# A minibinder against an L7Ae-family ribosomal protein

The target is ribosomal protein L7Ae/L30e/S12e/Gadd45 from Aminomonas paucivorans, possibly a single domain of it: MEGGPKREERILGCLGILRRMGALVPGQDRVERALRSSGKWLVLFAEDTNGAVLRRLGALAARQGATIRPLKGIDRRLLGERLGLRPVQVLALPADEPLAERLSGWCDEGSDVHEQNQGV

The starting design is a 68-residue minibinder: MRRAERAFERRLRSFSPRQRERARALRADYVRLIERYAGIPPDDLSEEEFAAVARARRNLLRAVRRAA

Computed backbone of the complex, before any changes:
């Protein structure tokens, strides 16, 4: 049966478009700088992100009111490869980016997918 | 998704009805293009396709950032 793109492919496709538009902030140092700047951010992290990095970014995100979400099923190698970068653990994008809510939804599908798969 | 849609509408509270209608239309155009192209590797998008997506995003952001 032919299906549409997998969840991971949709996530990576959208991230790739955002990166090509210059709207994606890759890498821990740049993400931390973005979080400290004005504005609101969505932070995404690869499945295999280092625990110390996660604790640091989580604390900073909480202080700044930013949202942080795991990229389940996508490790730093796959993320870097699909974005044309070296392996990357973390990304940020503006929270007011219209894709942000769709990306968050696709990230969450690994947990609460049943009703969505039932056609609603 | 509904949470994000409510957040978008909340940003529009200070907008006039005409400005809100425009912002909603621009958002719909951008989201439609993204859904069309999300399954295609980004490097396989033609320059024309990519420019359309980038323009739609830029138009939406200008409408919501300037009026706020």
């Amino acid at each position: 049966m032919e299906g549409g793109p997998k969840r991971e492919e949709r996530i990576l496709g959208c991230l790739g478009i955002l990166r090509r538009m210059g709207a994606l902030v890759p890498g821990q140092d740049r993400v931390e700088r973005a979080l400290r700047s004005s504005g609101k951010w969505l932070v995404l992290f690869a499945e295999d992100t280092n625990g110390a990095v996660l604790r640091r970014l989580g604390a900073l995100a909480a202080r700044q009111g930013a949202t942080i979400r795991p990229l389940k099923g996508i490790d730093r190698r796959l993320l870097g490869e699909r974005l044309g970068l070296r392996p990357v653990q973390v990304l940020a994008l503006p929270a007011d980016e219209p894709l942000a809510e769709r990306l968050s939804g696709w990230c969450d599908e690994g947990s609460d997918v049943h009703e969505q798969n039932q056609g609603v | 998704m509904r949470r994000a849609e409510r957040a978008f509408e909340r940003r529009l509270r200070s907008f006039s009805p005409r400005q809100r209608e425009r912002a909603r239309a621009l958002r719909a155009d951008y989201v439609r293009l993204i859904e069309r192209y999300a399954g295609i590797p980004p490097d396989d998008l033609s320059e024309e396709e990519f420019a359309a997506v980038a323009r739609a995003r830029r138009n939406l952001l200008r409408a919501v950032r300037r009026a706020a």

## The site

One target helix presents Gly13, Cys14, Gly16, Ile17 and Met21, flanked by Arg10 and Arg20. Nearby, an acidic loop carrying Asp96 and Glu97 leads into another target helix, with Pro98, Leu99, Glu101, Arg102 and Trp106. The binder meets this surface with three helices and the loop joining helices 2 and 3.

Every statement about binding here comes from a prediction, so structures and outcomes alike are computed rather than measured. Each variant is built on, and compared with, the best design so far, called the working design. Replaced residues always belong to the binder.

## Helix 1 and the face of helix 2

Relative to the starting design, replacing Arg11 with Asn leaves the predicted association about the same. In helix 1, Arg11 lies against target Asp96 and forms a salt bridge with it, whereas the shorter, neutral Asn makes no lasting contact. The bridge appears dispensable, as exposed charge pairs competing with water often are. Arg11 stays.

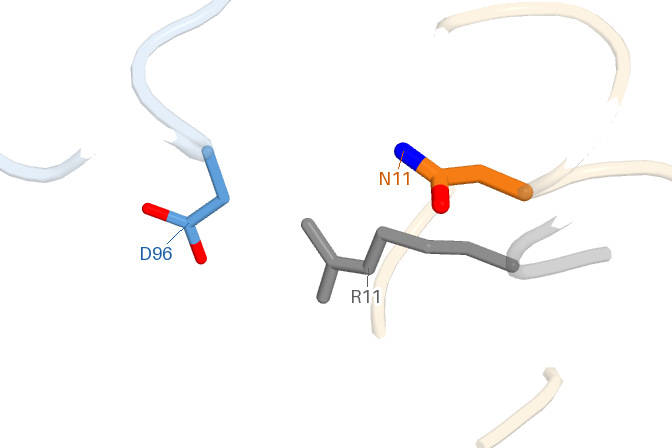
Arg11 to Asn beside target Asp96, with the old side chain in gray, the new one in orange and target residues in blue. Each close-up shows one of several predicted models, with close polar atoms joined by dashes; the text goes by what most predictions agree on, which may be fewer bonds.

Predicted affinity after Ile34 to Val and Ala38 to Val, both in helix 2, stands above that of the working design. Position 34 gives up target Cys14 and Ile17 but holds Leu99. Position 38, which only grazed the target, now rests on its Arg10, Gly13 and Cys14. Glycine leaves room on a helix surface, and Val38 plausibly fills it, although the two replacements are not separated. Both are carried forward.

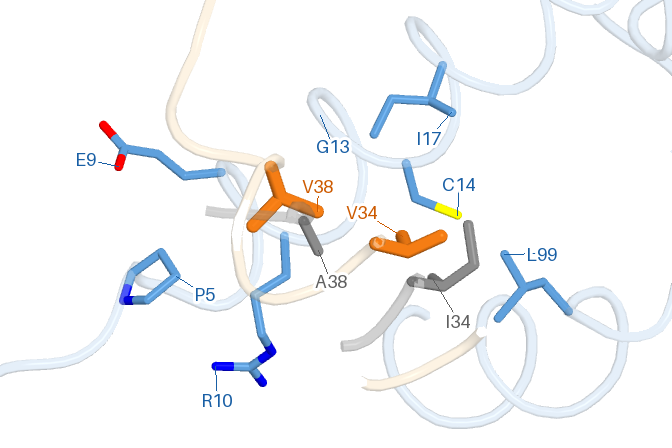
Ile34 to Val and Ala38 to Val, with target Arg10, Gly13, Cys14, Ile17 and Leu99.

With Tyr30 to Phe and Phe50 to Tyr, predicted binding suffers. In helix 2, Phe30 still lies on target Pro98 and Leu99 but lacks the hydroxyl that hydrogen-bonded to Glu97. In helix 3, Tyr50 keeps its packing on target Arg20 and Met21 and adds hydrogen bonding to their backbone. The lost bond may matter more than the gain, or the new hydroxyl may be costly to take out of water. Neither replacement is kept.

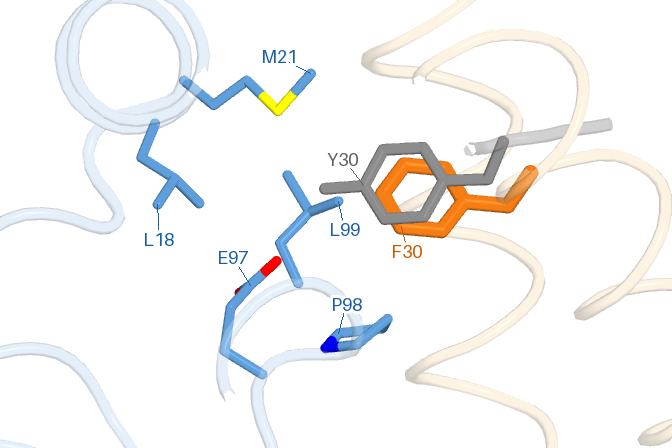
Tyr30 to Phe, with target Glu97, Pro98 and Leu99.

For Val34 to Ile and Asp44 to Glu, the model expects binding to hold. Ile34 reaches target Ile17 as well as Leu99, while loop position 44 has no stable contact with either side chain. Position 34 seems to accept both branched residues, which hints that Val38 supplied the earlier gain. The working design is unchanged.

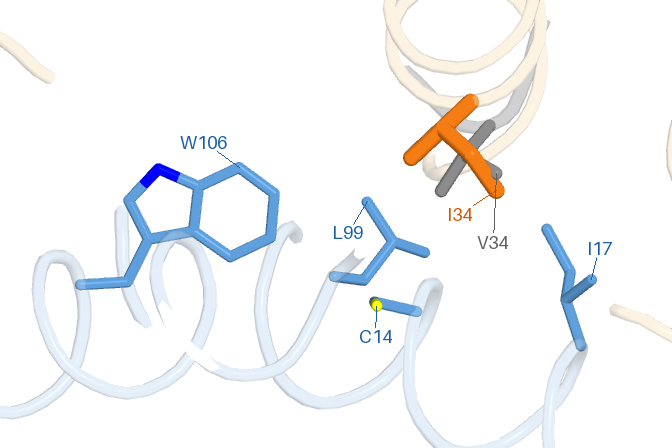
Val34 to Ile among target Cys14, Ile17, Leu99 and Trp106.

## Helix 3 and its neighbouring helices

The Ala54 to Leu variant is predicted to be an improved binder. Both side chains touch target Met21 from helix 3, but leucine can presumably cover more of that flexible, nonpolar residue. The effects also spread: binder Arg27 gains a salt bridge with target Glu101, while binder Ala7, Arg11 and Val53 lose contacts. The gain belongs to this one replacement, even if its mechanism is not wholly local, and Leu54 joins the working design.

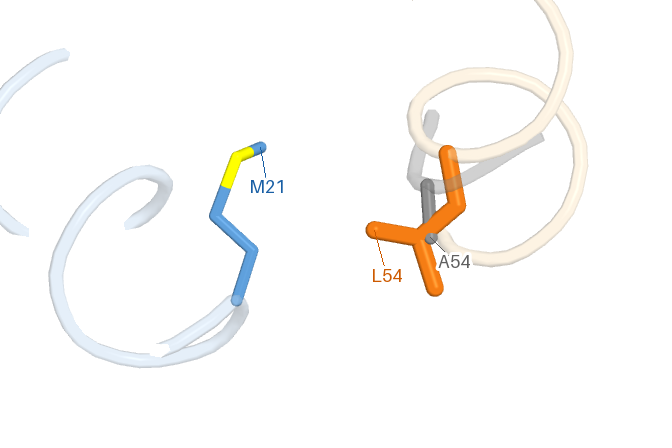
Ala54 to Leu against target Met21.

Relative to the working design, Ala4 to Met with Phe50 to Gln greatly weakens the predicted association. Ala4 in helix 1 had rested on target Glu101, and Phe50 on target Arg20 and Met21. The variant cannot be placed reliably, so its contacts are unknown. Crowding at position 4 and the loss of a nonpolar ring at 50 are both possible causes. The pair is discarded.

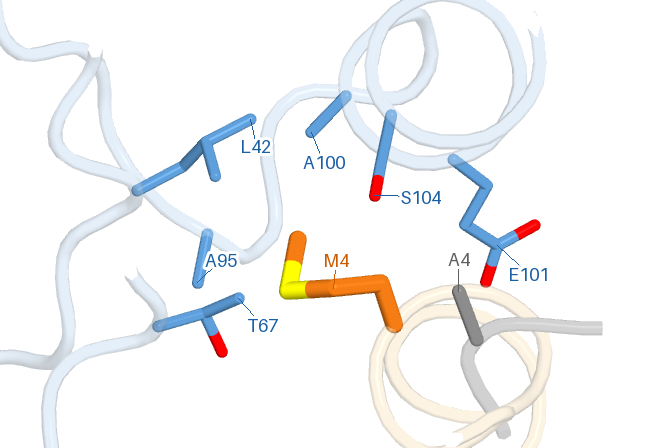
Ala4 to Met, with target Thr67, Ala95, Ala100 and Glu101.

After Arg27 to Ala, Val34 to Ile and Glu47 to Tyr, computed affinity stands below that of the working design. Ala27 in helix 2 touches target Pro98 but cannot make the salt bridge to Glu101. Tyr47 in helix 3 gives up the bridge to target Arg20 and finds no replacement partner. Ile34 adds packing on target Cys14 and Ile17 and was tolerated earlier, so suspicion falls on positions 27 and 47. None of these is retained.

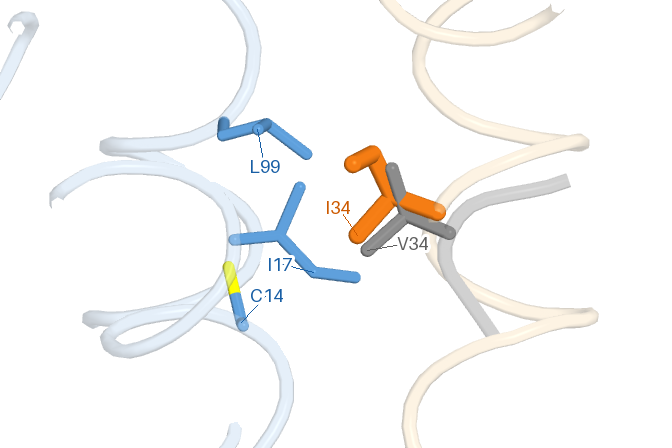
Val34 to Ile, with target Cys14, Ile17 and Leu99.

With Glu5 to His and Val34 to Trp, modelled binding suffers severely, and no dependable pose emerges. Glu5 in helix 1 had sat near the like charge of target Glu101, so removing its charge seems an unlikely cause. More probably, tryptophan is too large for the space Val34 occupies against target Leu99. Both are dropped.

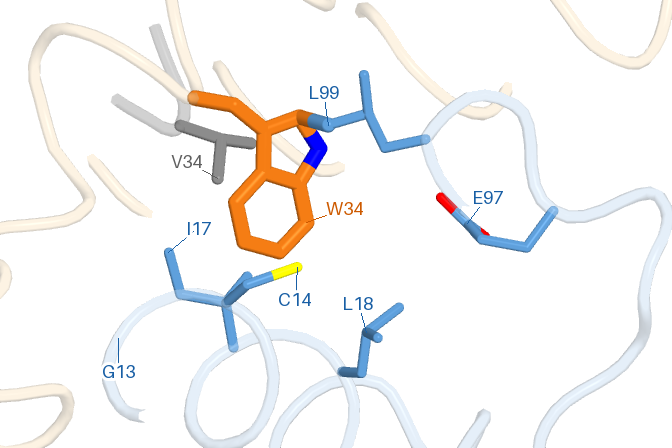
Val34 to Trp, with target Cys14, Ile17, Leu18 and Leu99.

## The connecting loop and the edges of the interface

For Pro41 to Arg and Pro42 to Val, binding is expected to stay about level. Pro41 had no persistent contact, and Arg41 brings a positive charge close to target Arg82. Val42 preserves the contact with target Gly16 and the backbone hydrogen bond to Arg20, and adds packing on Ile17 and Arg20. The working design remains as it was.

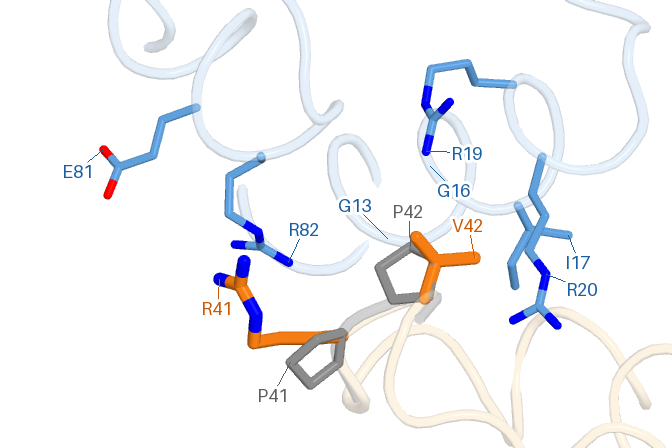
Pro41 to Arg and Pro42 to Val, with target Gly16, Ile17, Arg20 and Arg82.

A variant with only Pro42 to Val is predicted to bind much like the working design. Valine again lies on target Gly16 and Arg20 and keeps the backbone hydrogen bond. This argues against a gain at 42 having masked a penalty at 41: each looks roughly neutral in this setting. Pro42 stays in place.

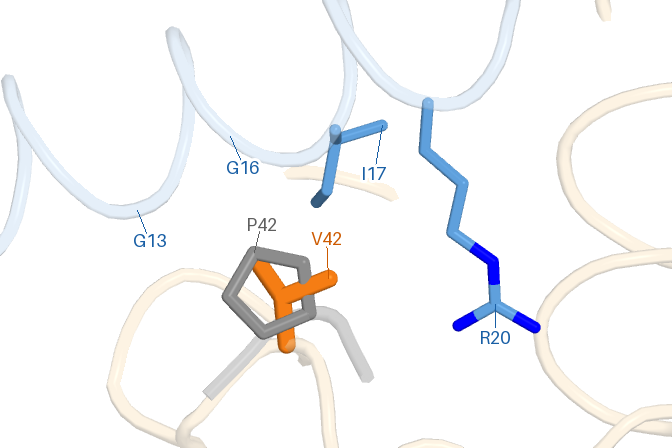
Pro42 to Val, with target Gly13, Gly16, Ile17 and Arg20.

Together, Glu5 to Gln, Val31 to Leu and Glu47 to Arg do not appreciably alter the predicted association. Gln5 removes a like charge near target Glu101 and only brushes it. Leu31 in helix 2 keeps target Arg102 and also reaches Leu99, while Arg47 loses the salt bridge to target Arg20. Either these effects cancel or each is small, and the bridge at 47 does not look essential. None is adopted.

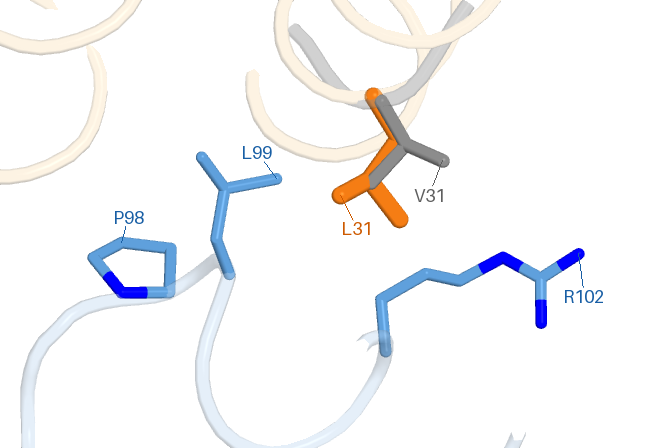
Val31 to Leu, with target Pro98, Leu99 and Arg102.

Predicted affinity after Ala4 to Glu and Phe50 to His stands far below that of the working design. Glu4 still touches target Glu101, now placing acid against acid. His50 hydrogen-bonds to the backbone of target Arg20 but no longer covers Met21. Binder Val31 and Glu35 also lose their packing on target Arg102 and Trp106, respectively. Repulsion and lost nonpolar contact could both contribute, and the variant is set aside.

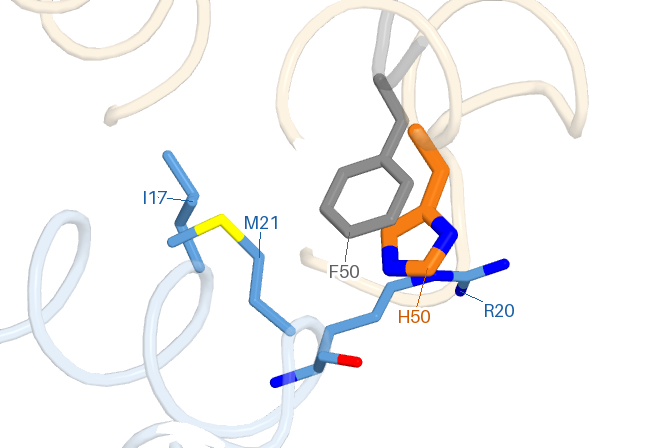
Phe50 to His, with target Ile17, Arg20 and Met21.

## Helix 2 across the nonpolar patch

With Val34 to Trp and Val38 to Glu, predicted binding suffers heavily, leaving no trustworthy pose. Val34 had touched target Leu99, and Val38 had nestled against target Pro5, Arg10, Gly13 and Cys14. Tryptophan again may not fit, and glutamate would put a charge on a largely nonpolar surface, despite the nearby arginine. Both valines remain.

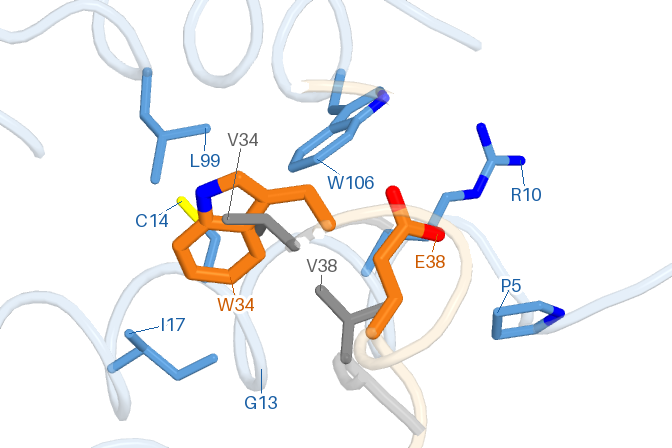
Val34 to Trp and Val38 to Glu, with target Arg10, Gly13, Cys14, Ile17 and Leu99.

For Tyr30 to Asn and Val34 to Phe, the model expects binding to fall sharply, and the pose is again uncertain. Asparagine is probably too short to reproduce the tyrosine's hydrogen bond to target Glu97 and its packing on Pro98 and Leu99. Phe34 fits the pattern of aromatic residues faring badly here, though always alongside another replacement. Neither goes forward.

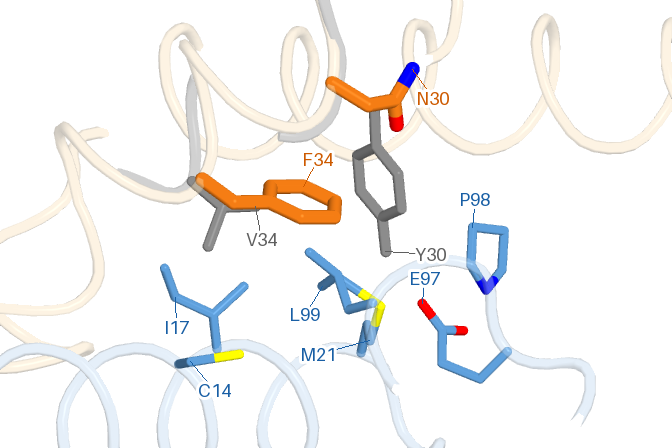
Tyr30 to Asn and Val34 to Phe, laid onto the working design's pose, with target Ile17, Glu97, Pro98 and Leu99.

## Around the target's acidic residues

The variant with Glu5 to Arg and Arg57 to Lys is predicted to be an improved binder. Arg5 only skims target Glu101 but turns a like charge into an opposite one. In helix 3, Lys57 preserves both the packing on target Met21 and the salt bridge to Glu97. Binder Arg27 and Val31 gain contact with target Pro98 as binder Leu60 and Leu61 lose it. Better charge matching or this resettling may explain the gain, and both replacements are carried forward.

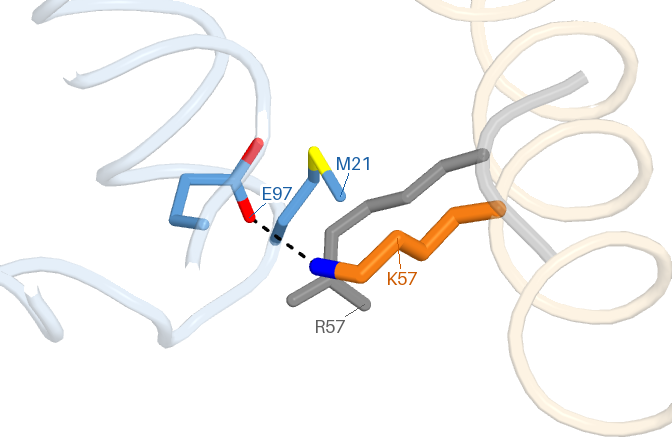
Arg57 to Lys, with target Met21 and Glu97.

Relative to the working design, Ala4 to Arg with Leu45 to Gln greatly weakens the computed association. Ala4 had lightly touched target Ala95, Asp96, Glu97 and Glu101; Arg4 lies on Glu101 without forming a salt bridge. In the loop, Gln45 loses the leucine's nonpolar contact with target Ile17. The binder shifts, and its Phe50 slips from target Met21 to Ile17. Either bulk at 4 or polarity at 45 could be responsible, and neither is kept.

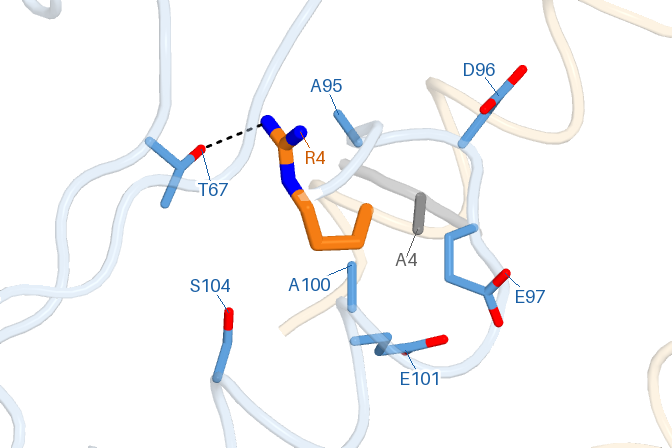
Ala4 to Arg, with target Ala95, Asp96, Glu97 and Glu101.

Predicted affinity after Ala4 to Ser, Pro41 to Arg and Pro42 to Val stands above that of the working design. Ser4 turns a glancing contact into a hydrogen bond with the backbone of target Glu97. Arg41 lies against target Arg82 despite their like charges, and Val42 settles on target Gly16, Ile17 and Arg20, with a backbone hydrogen bond to Arg20. The loop pair was neutral before, which points toward serine, but the working design has since changed, so the credit is uncertain. All three are kept.

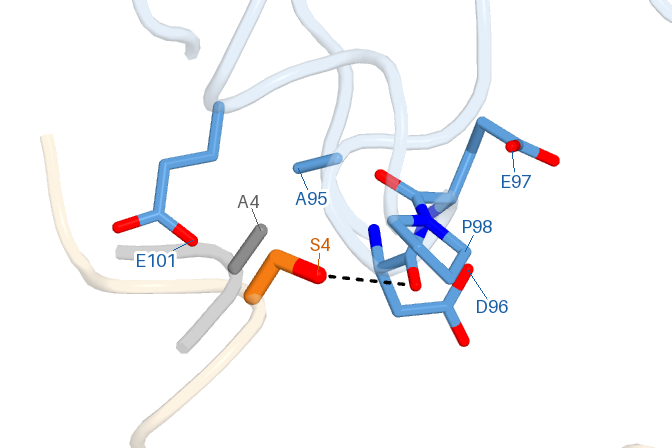
Ala4 to Ser, with target Ala95, Asp96, Glu97, Pro98 and Glu101.

## The interface as a whole

The best design overall carries Ser4, Arg5, Val34, Val38, Arg41, Val42, Leu54 and Lys57. Its interface is modelled with confidence, and it is predicted to bind far better than the starting design.

Its sequence is: MRRSRRAFERRLRSFSPRQRERARALRADYVRLVERYVGIRVDDLSEEEFAAVLRAKRNLLRAVRRAA

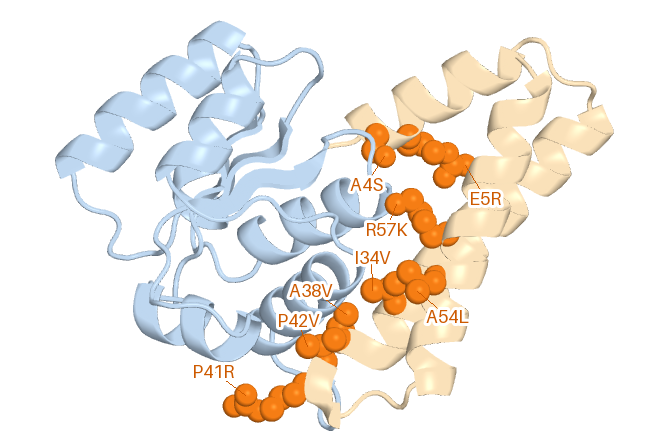
The final complex, with the target in pale blue, the binder in pale orange and the side chains that differ from the start as orange spheres.

The predictions favor a closely fitted nonpolar centre. On helix 2, this means Val or Ile at 34 against target Leu99, Val38 over target Gly13 and Cys14, and Tyr30 covering target Pro98 and Leu99 while hydrogen-bonding to Glu97. Binder Phe50 and Leu54 cover target Met21, and binder Leu45 covers target Ile17.

Around that centre, they favor a small residue at 4, ideally Ser reaching the backbone of target Glu97, and positive side chains at 5, 27 and 57 near target Glu101 and Glu97. Binder Glu35 pairs with target Arg102, though it is never varied. Positions 11, 41, 42 and 44 appear more forgiving.

The choices to avoid are aromatic residues at 34, long side chains at 4, charge at 38, loss of the tyrosine at 30, and more polar residues at 45 or 50. These cautions all come from combined replacements, so they are inferences about what the predictions disfavor.